Side-chain replacements in a minibinder against a DUF2993 protein

Target, a DUF2993 domain-containing protein from Armatimonadota: MGLLELARVTTPMGLVVDRIVIDGRELSVESEPLAVASRGPLEAEVVLAPEDVSAFVGAKAPPQVKKIELEFLEGAIRATVTVKVIFDISASATLGLRIAENRLEVYGIDDSQVPAPARPMLHNQLASMNPLFDPSSLPFEVRLTSVAISPEGVRLRGQASLP

Starting binder, 84 residues: GVETLTLTVRGETVTAEIEQDPDDPDRFNVTLRHGDREKDFVIERDGNTVRVYIPEDALDPDNPVLKTAYYQISYIFLHAVQNQ

Computed backbone of the complex, before any changes:
């Protein structure tokens, strides 16, 4: 019994997934013809590393953004954005992750420290980054069931099915 | 030596050449071939875990044959490791 780990998988959107772990304890392989089968749904875990999420968010930043810093906390991500106009201006927001329609999405938990004129830009940027992860891009079906944020990154859980 | 597997994926032939690294018995270099396309990737055995390093374009929706082949080879390898 073992685990299948897909390591450092780049999604079509450019997000690097650190690993996708599938529990292979329910898998079997038949010969003549060669075929893979399962006795039931397979438990799956998707792991995003903080540095990979940060790189992805940074790559999506509009040109006015000088710097984006993400701090991964228990249950949330604190984003601090620095823009250069005449001088550097920084604002912070607290972001959450959720599963919506079987996709990973980012949303704003607390934008009260973002200057009110800038809040529509935050909203538009979050919308443009969604979905962060769409499991339909994988070569097998995955149904996401939960997401957890911690200082070590993001962990998605779900069930995989063989095609 | 080099092991060769032939798969039929979505009605098309894919071949996989698997070569164990001579200096690391737990590392395998895999070359997938489909028509004129050739893609290399690495499989590592780590105890009860089979770790697969997927090329950047493995999730390309325009390449469904190779996309399916990556996971089929990975599962076959995992099964072989499980039955050692």
């Amino acid at each position: 019994m073992g685990l299948l780990e897909l390591a450092r998988v780049t999604t079509p959107m450019g997000l690097v997934v650190d690993r996708i772990v599938i529990d292979g304890r329910e898998l079997s392989v038949e010969s003549e013809p060669l075929a893979v089968a399962s006795r039931g749904p397979l438990e799956a875990e998707v792991v995003l590393a903080p540095e990979d999420v940060s790189a992805f968010v940074g790559a999506k930043a509009p040109p006015q953004v000088k710097k984006i810093e993400l701090e991964f906390l228990e249950g949330a991500i604190r984003a601090t954005v620095t823009v250069k106009v005449i001088f550097d201006i920084s604002a912070s927001a607290t972001l959450g992750l959720r599963i919506a329609e079987n996709r990973l999405e980012v949303y704003g938990i607390d934008d009260s420290q973002v200057p009110a004129p800038a809040r529509p830009m935050l909203h538009n940027q979050l919308a443009s980054m969604n979905p962060l992860f769409d499991p339909s891009s994988l070569p097998f079906e995955v149904r996401l069931t939960s997401v957890a944020i911690s200082p070590e990154g993001v962990r998605l859980r779900g069930q995989a099915s063989l095609p | 030596g080099v092991e060769t597997l032939t798969l039929t994926v979505r009605g098309e032939t894919v071949t996989a050449e698997i070569e164990q690294d001579p200096d690391d018995p737990d590392r395998f270099n895999v070359t997938l071939r489909h028509g004129d396309r050739e893609k290399d990737f690495v499989i590592e055995r780590d105890g009860n875990t089979v770790r697969v390093y997927i090329p950047e374009d493995a999730l390309d929706p325009d390449n469904p044959v190779l996309k399916t082949a990556y996971y089929q080879i990975s599962y076959i390898f995992l099964h072989a490791v499980q039955n050692q």

Binder residues 48–52 pair backbone to backbone with the target strand at Leu3, Glu5 and Ala7. Alongside, the binder's helix covers a largely nonpolar surface that includes target Leu4, Leu27, Val36, Phe140 and Leu162. All structures and outcomes here are computed, and none has been confirmed by experiment.

1. Ser74Ile replaces a small helix residue lying against target Leu4. With it, binding is predicted to weaken. The model cannot place the binder reliably, so new contacts are unknown, but a branched side chain may not fit here.

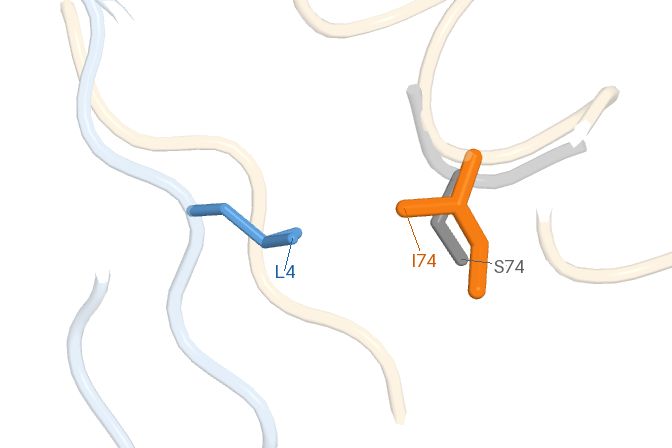
Ser74Ile beside target Leu4, with the old side chain gray, the new one orange and target residues blue. In every panel, a dashed line is a polar contact in that particular model; some don't hold up in repeat predictions, and the text doesn't count them.

2. Arg51Leu+Leu59Val changes a strand arginine salt-bridged to target Glu5 and a loop leucine touching target Val9, Pro12 and Leu138. Relative to the working design, still the starting sequence, this is a poorer predicted binder. No dependable complex emerges; the lost charge pair or reduced loop packing could be responsible.

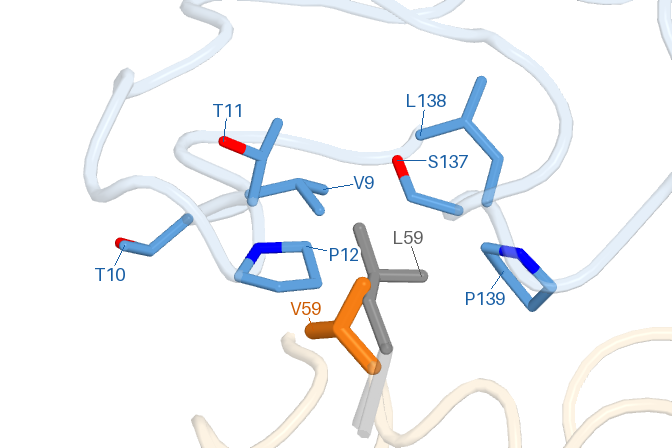
Leu59Val near target Val9, Pro12 and Leu138.

3. Thr49Trp+Lys67His alters a strand threonine resting on target Leu3 and a helix lysine that hydrogen-bonds to the target Ser137 backbone. In the prediction, it falls far below the working design. Its placement is uncertain, and neither replacement can be blamed alone.

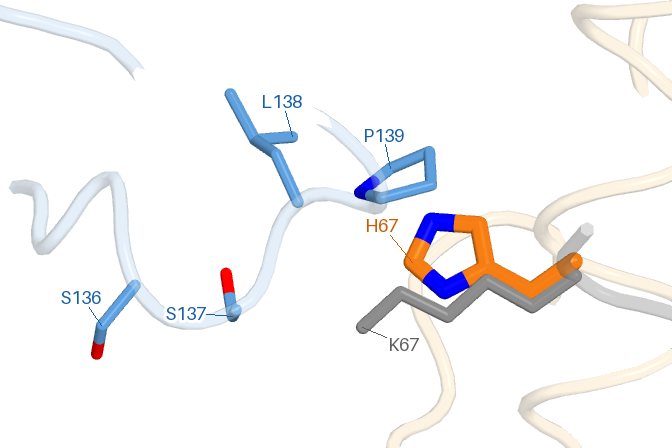
Lys67His beside target Ser136 through Pro139.

4. Glu56Arg+Leu59Phe changes a loop glutamate that grazes target Thr10, plus the leucine on target Val9. The variant is expected to associate about as readily as the working design. Arg56 settles against target Thr10, while Phe59 trades target Pro12 for Pro139, apparently for no net benefit.

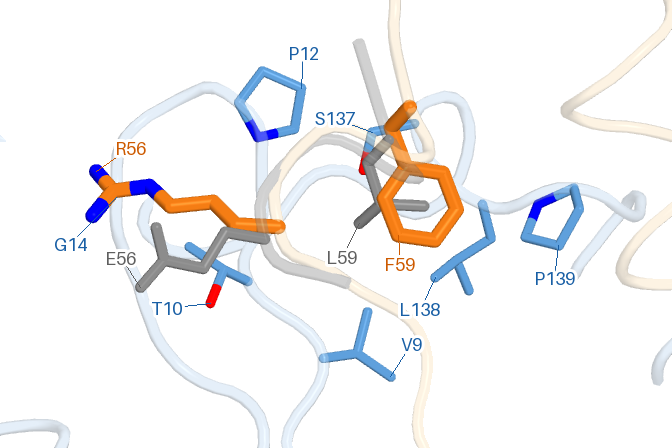
Glu56Arg+Leu59Phe near target Val9, Thr10 and Pro139.

5. Gln82Leu replaces a helix residue that touches target Met1 and hydrogen-bonds to the target Gly24 backbone. Predicted binding stays about the same. The leucine meets target Gly2 instead, suggesting that the hydrogen bond is dispensable or offset by packing.

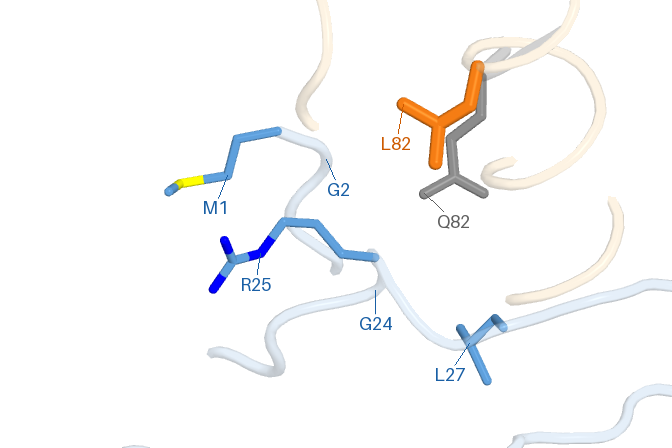
Gln82Leu near target Met1, Gly2 and Gly24.

6. Tyr75Leu changes a helix residue surrounded by target Leu4, Ile22, Leu27, Val36 and Leu162. It makes a better predicted binder and becomes the working design. Leu75 keeps target Leu4, Leu27 and Val36, and binder Tyr71 now reaches target Leu4 too. A smaller, wholly nonpolar side chain probably lets the helix seat more comfortably.

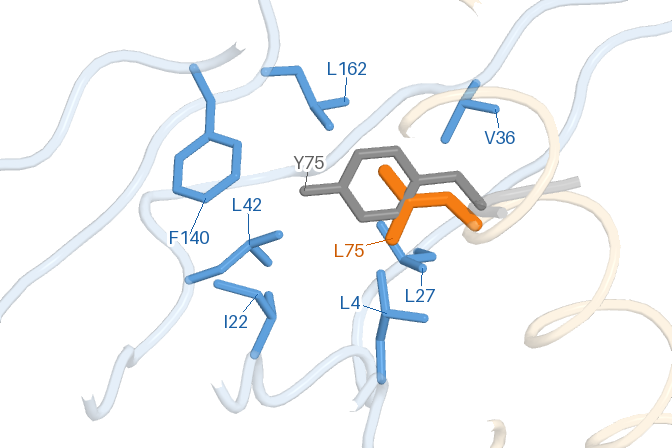
Tyr75Leu among target Leu4, Leu27 and Val36.

7. Tyr71Phe removes the hydroxyl from a helix ring contacting target Leu4, Pro139, Phe140, Leu162 and Pro163. It outperforms the working design by a large computed margin and is carried forward. The ring gains target Ile22 and leaves Pro163. Burying a hydroxyl without a partner is costly, so phenylalanine plausibly suits this greasy pocket better.

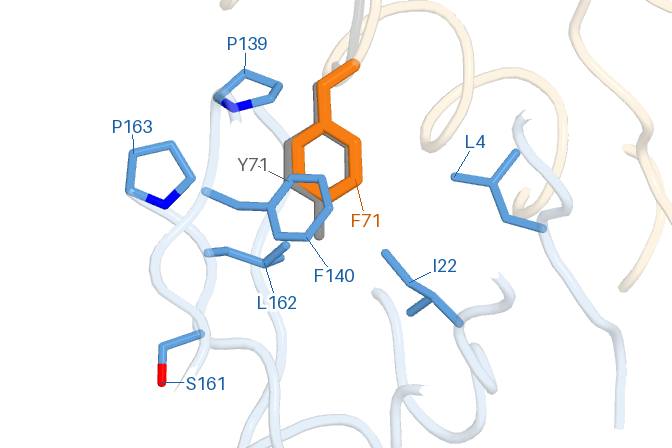
Tyr71Phe among target Leu4, Ile22, Phe140 and Leu162.

8. Arg51His+Val52Tyr changes the arginine paired with target Glu5 and a strand valine that touches target Leu6 and makes backbone hydrogen bonds to Glu5 and Ala7. The variant is predicted to associate far less readily. The salt bridge and the Ala7 bond disappear, as do contacts from binder Tyr53 and Ile54. The strand seems to peel away, though either replacement could contribute.

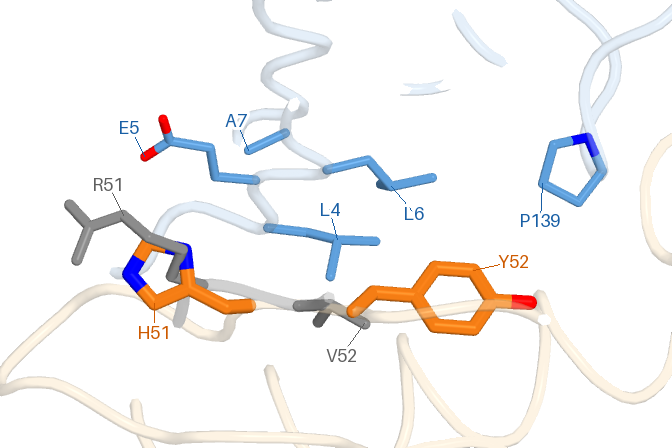
Arg51His+Val52Tyr along target Glu5, Leu6 and Ala7.

9. Val52Leu+Ile76Phe enlarges that same valine and a helix isoleucine lying on target Leu34 and Val36. With both introduced, modelled binding weakens greatly. Phe76 adds target Val29 and Ala35, but Leu52 loses the backbone bond to target Ala7. Extra helix contacts apparently cannot make up for shortened strand pairing.

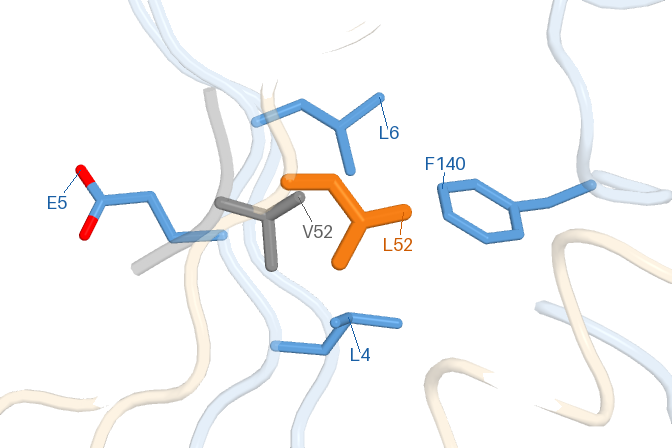
Val52Leu near target Leu4, Glu5, Leu6 and Phe140.

10. Phe71Pro+Leu75Tyr replaces two helix residues that share target Leu4 and Leu162. Relative to the working design, the result is a poorer predicted binder. Pro71 retains only target Pro139 and Phe140, while Tyr75 extends to target Leu42 and Phe140. Proline likely underfills the pocket and strains the helix, and tyrosine was already the less favored residue at 75.

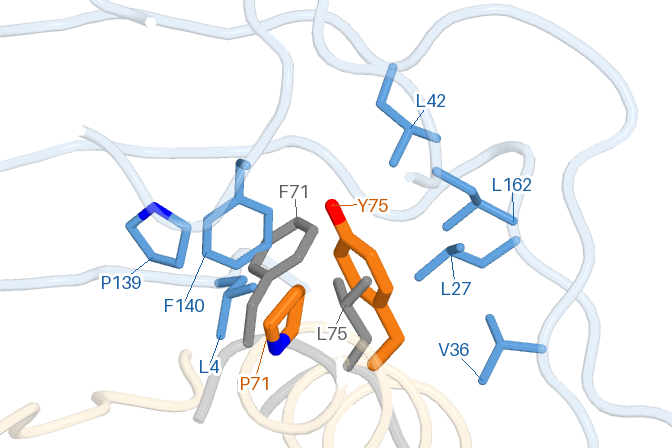
Phe71Pro+Leu75Tyr among target Leu4, Pro139, Phe140 and Leu162.

11. Lys67Trp replaces the lysine that bonds to target Ser137 and leans on Pro139. It is computed to underperform the working design. Tryptophan touches target Pro139 and Phe140, but the hydrogen bond goes and binder Phe71 loses target Pro139, hinting that the two rings compete for space.

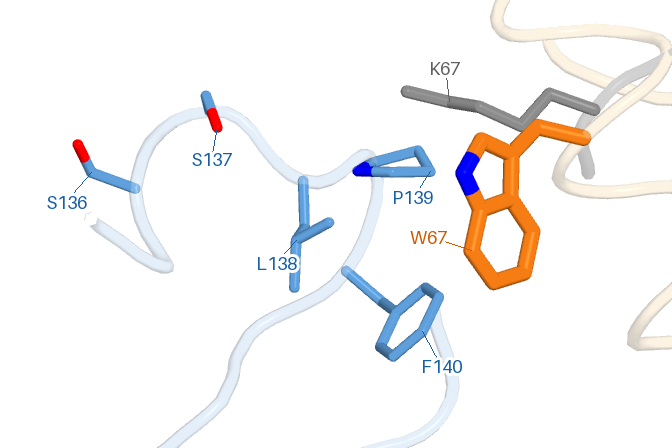
Lys67Trp beside target Ser137, Pro139 and Phe140.

12. Val52Leu+Ile76Leu changes the valine on target Leu6 and the isoleucine on target Leu34 and Val36. Association is expected to be far less favorable. Leu76 adds target Val29, while the strand's bond to target Ala7 is lost again. That recurring loss points to bulk at binder position 52, although no design isolates it.

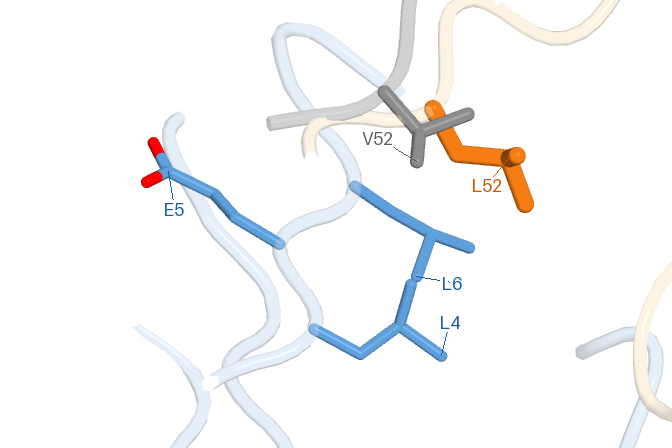
Val52Leu beside target Leu4, Glu5 and Leu6.

13. Gln82Arg replaces the glutamine bonded to target Gly24. Binding is predicted to weaken. Arginine hydrogen-bonds to the backbones of target Gly24, Arg25 and Leu27, while binder Leu75 loses target Leu162. The contacts do not clearly explain the drop, but extra hydrogen bonds evidently guarantee nothing.

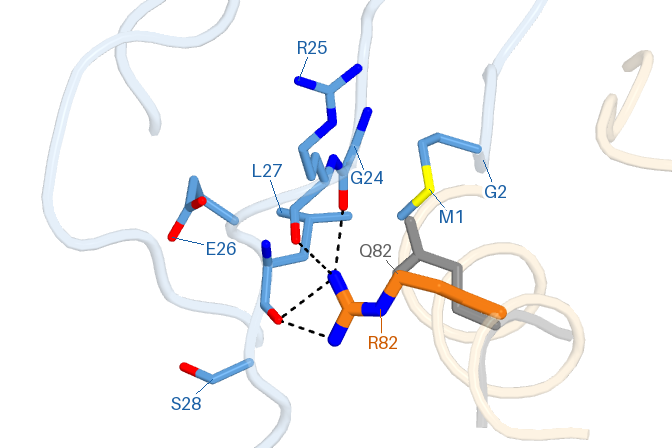
Gln82Arg near target Gly24, Arg25 and Leu27.

14. Asn48Asp+Leu59Phe alters two loop residues, one backbone-bonded to target Leu3, the other touching target Val9. The pair makes a poorer predicted binder than the working design. Both contacts survive, with Asp48 adding target Met1 and Phe59 adding target Pro139. Binder Leu75 and Leu78 lose target Leu162 and Leu27 respectively, so the cost may lie in helix packing.

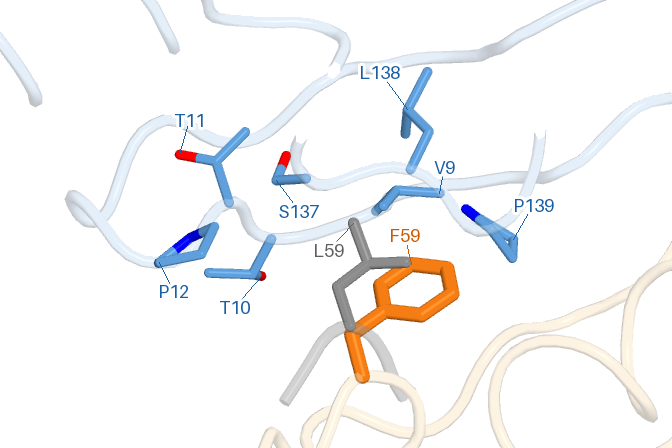
Leu59Phe near target Val9 and Pro139.

15. Leu78Val shortens a helix residue spanning target Gly2, Leu3, Leu4 and Leu27. It trails the working design in the prediction. Valine misses target Leu3, and binder Val50 comes off target Leu4, so leucine's reach probably matters.

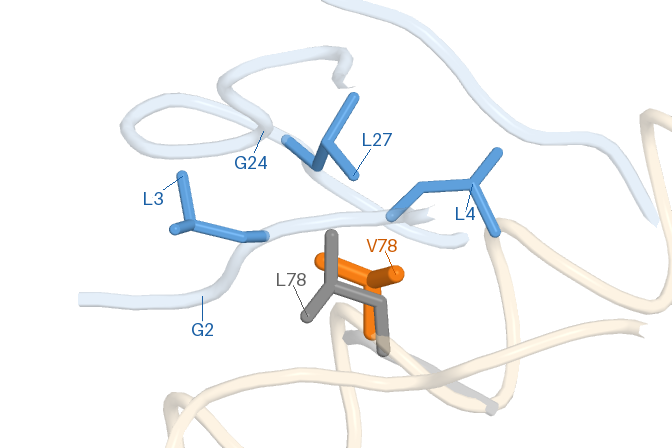
Leu78Val among target Gly2, Leu3, Leu4 and Leu27.

16. Val52Ala+Ile54Leu changes the valine on target Leu6 and a loop isoleucine on target Val9. The variant is predicted to associate more readily and becomes the working design. Ala52 keeps its backbone bonds to target Glu5 and Ala7, yet neither new side chain packs steadily against the target. Relief of crowding is plausible, but the credit cannot be divided.

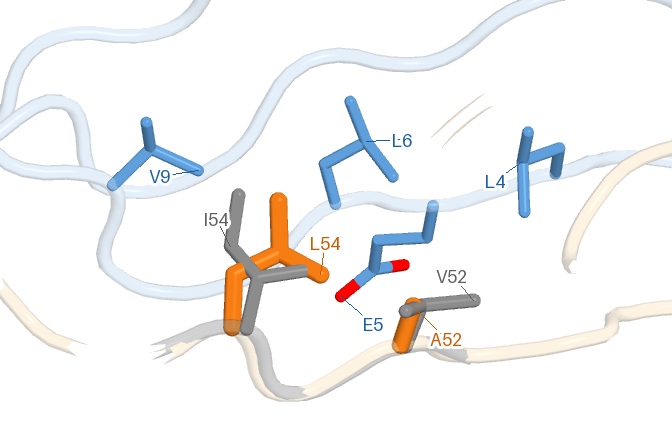
Val52Ala+Ile54Leu near target Glu5, Leu6 and Val9.

17. Asn48Asp+Gln82Leu replaces residues bonded to the backbones of target Leu3 and Gly24 respectively. Predicted binding stays about the same, and the pair is not kept. Asp48 holds its bond and adds target Met1, while Leu82 touches only target Gly2, again suggesting that the Gly24 bond is optional.

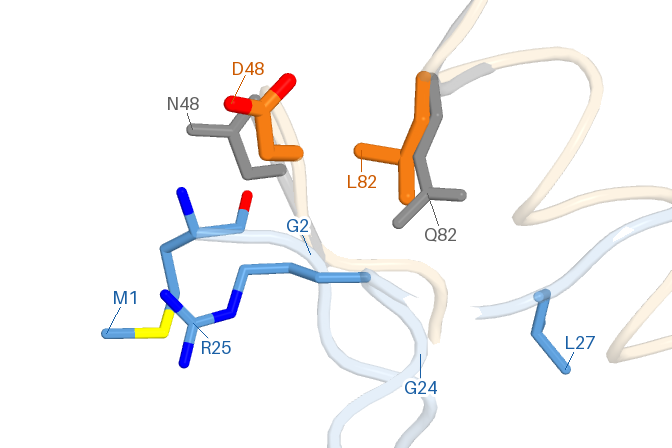
Asn48Asp+Gln82Leu near target Met1, Gly2 and Gly24.

18. Thr6Arg changes a residue in the binder's first strand that only brushes target Leu34. It gives a roughly equivalent predicted binder, leaving the working design unchanged. Arginine makes equally little contact, as expected for a peripheral position.

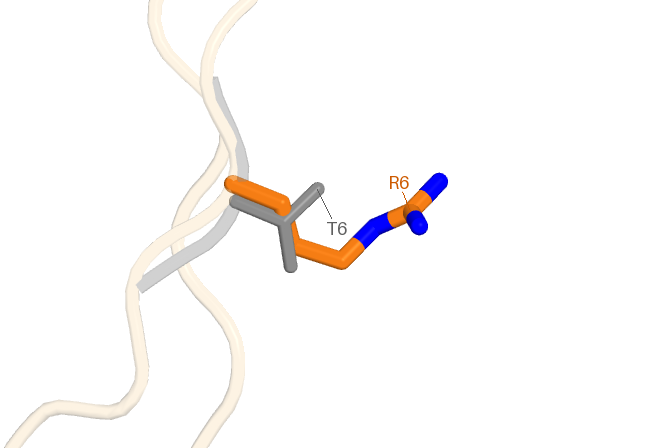
Thr6Arg, with no target residue close enough to be drawn.

The best overall is design 16, predicted to bind far better than the start and carrying Val52Ala+Ile54Leu+Tyr71Phe+Leu at position 75 (Tyr75Leu): GVETLTLTVRGETVTAEIEQDPDDPDRFNVTLRHGDREKDFVIERDGNTVRAYLPEDALDPDNPVLKTAYFQISLIFLHAVQNQ

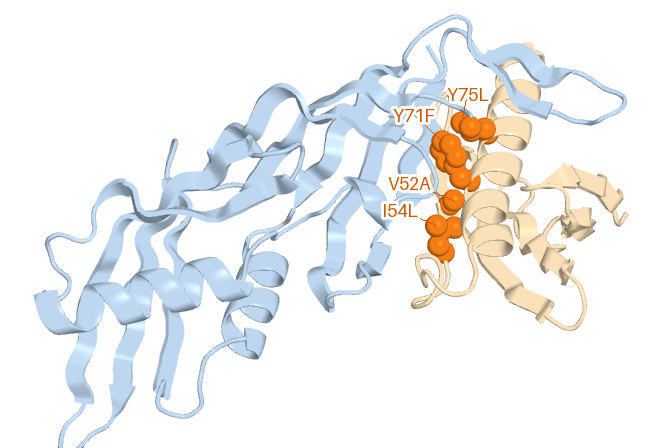
The final complex, with the target pale blue, the binder pale orange and side chains that differ from the start as orange spheres.

For this target, the predictions favor unbroken backbone pairing from binder Asn48, Val50 and Ala52 to target Leu3, Glu5 and Ala7. They prefer a small residue at 52 and the Arg51 salt bridge to target Glu5, though both lessons rest on paired replacements.

On the binder's helix, they favor nonpolar side chains sized to fit: phenylalanine at 71 above all, and leucine at 75 and 78, supported by a small serine at 74 and a hydrogen-bonding lysine at 67. They disfavor leucine or tyrosine at 52, tyrosine at 71 or 75, isoleucine at 74, valine at 78, tryptophan at 67 and arginine at 82. Added contacts appear to matter less than keeping the strand and helix seated together.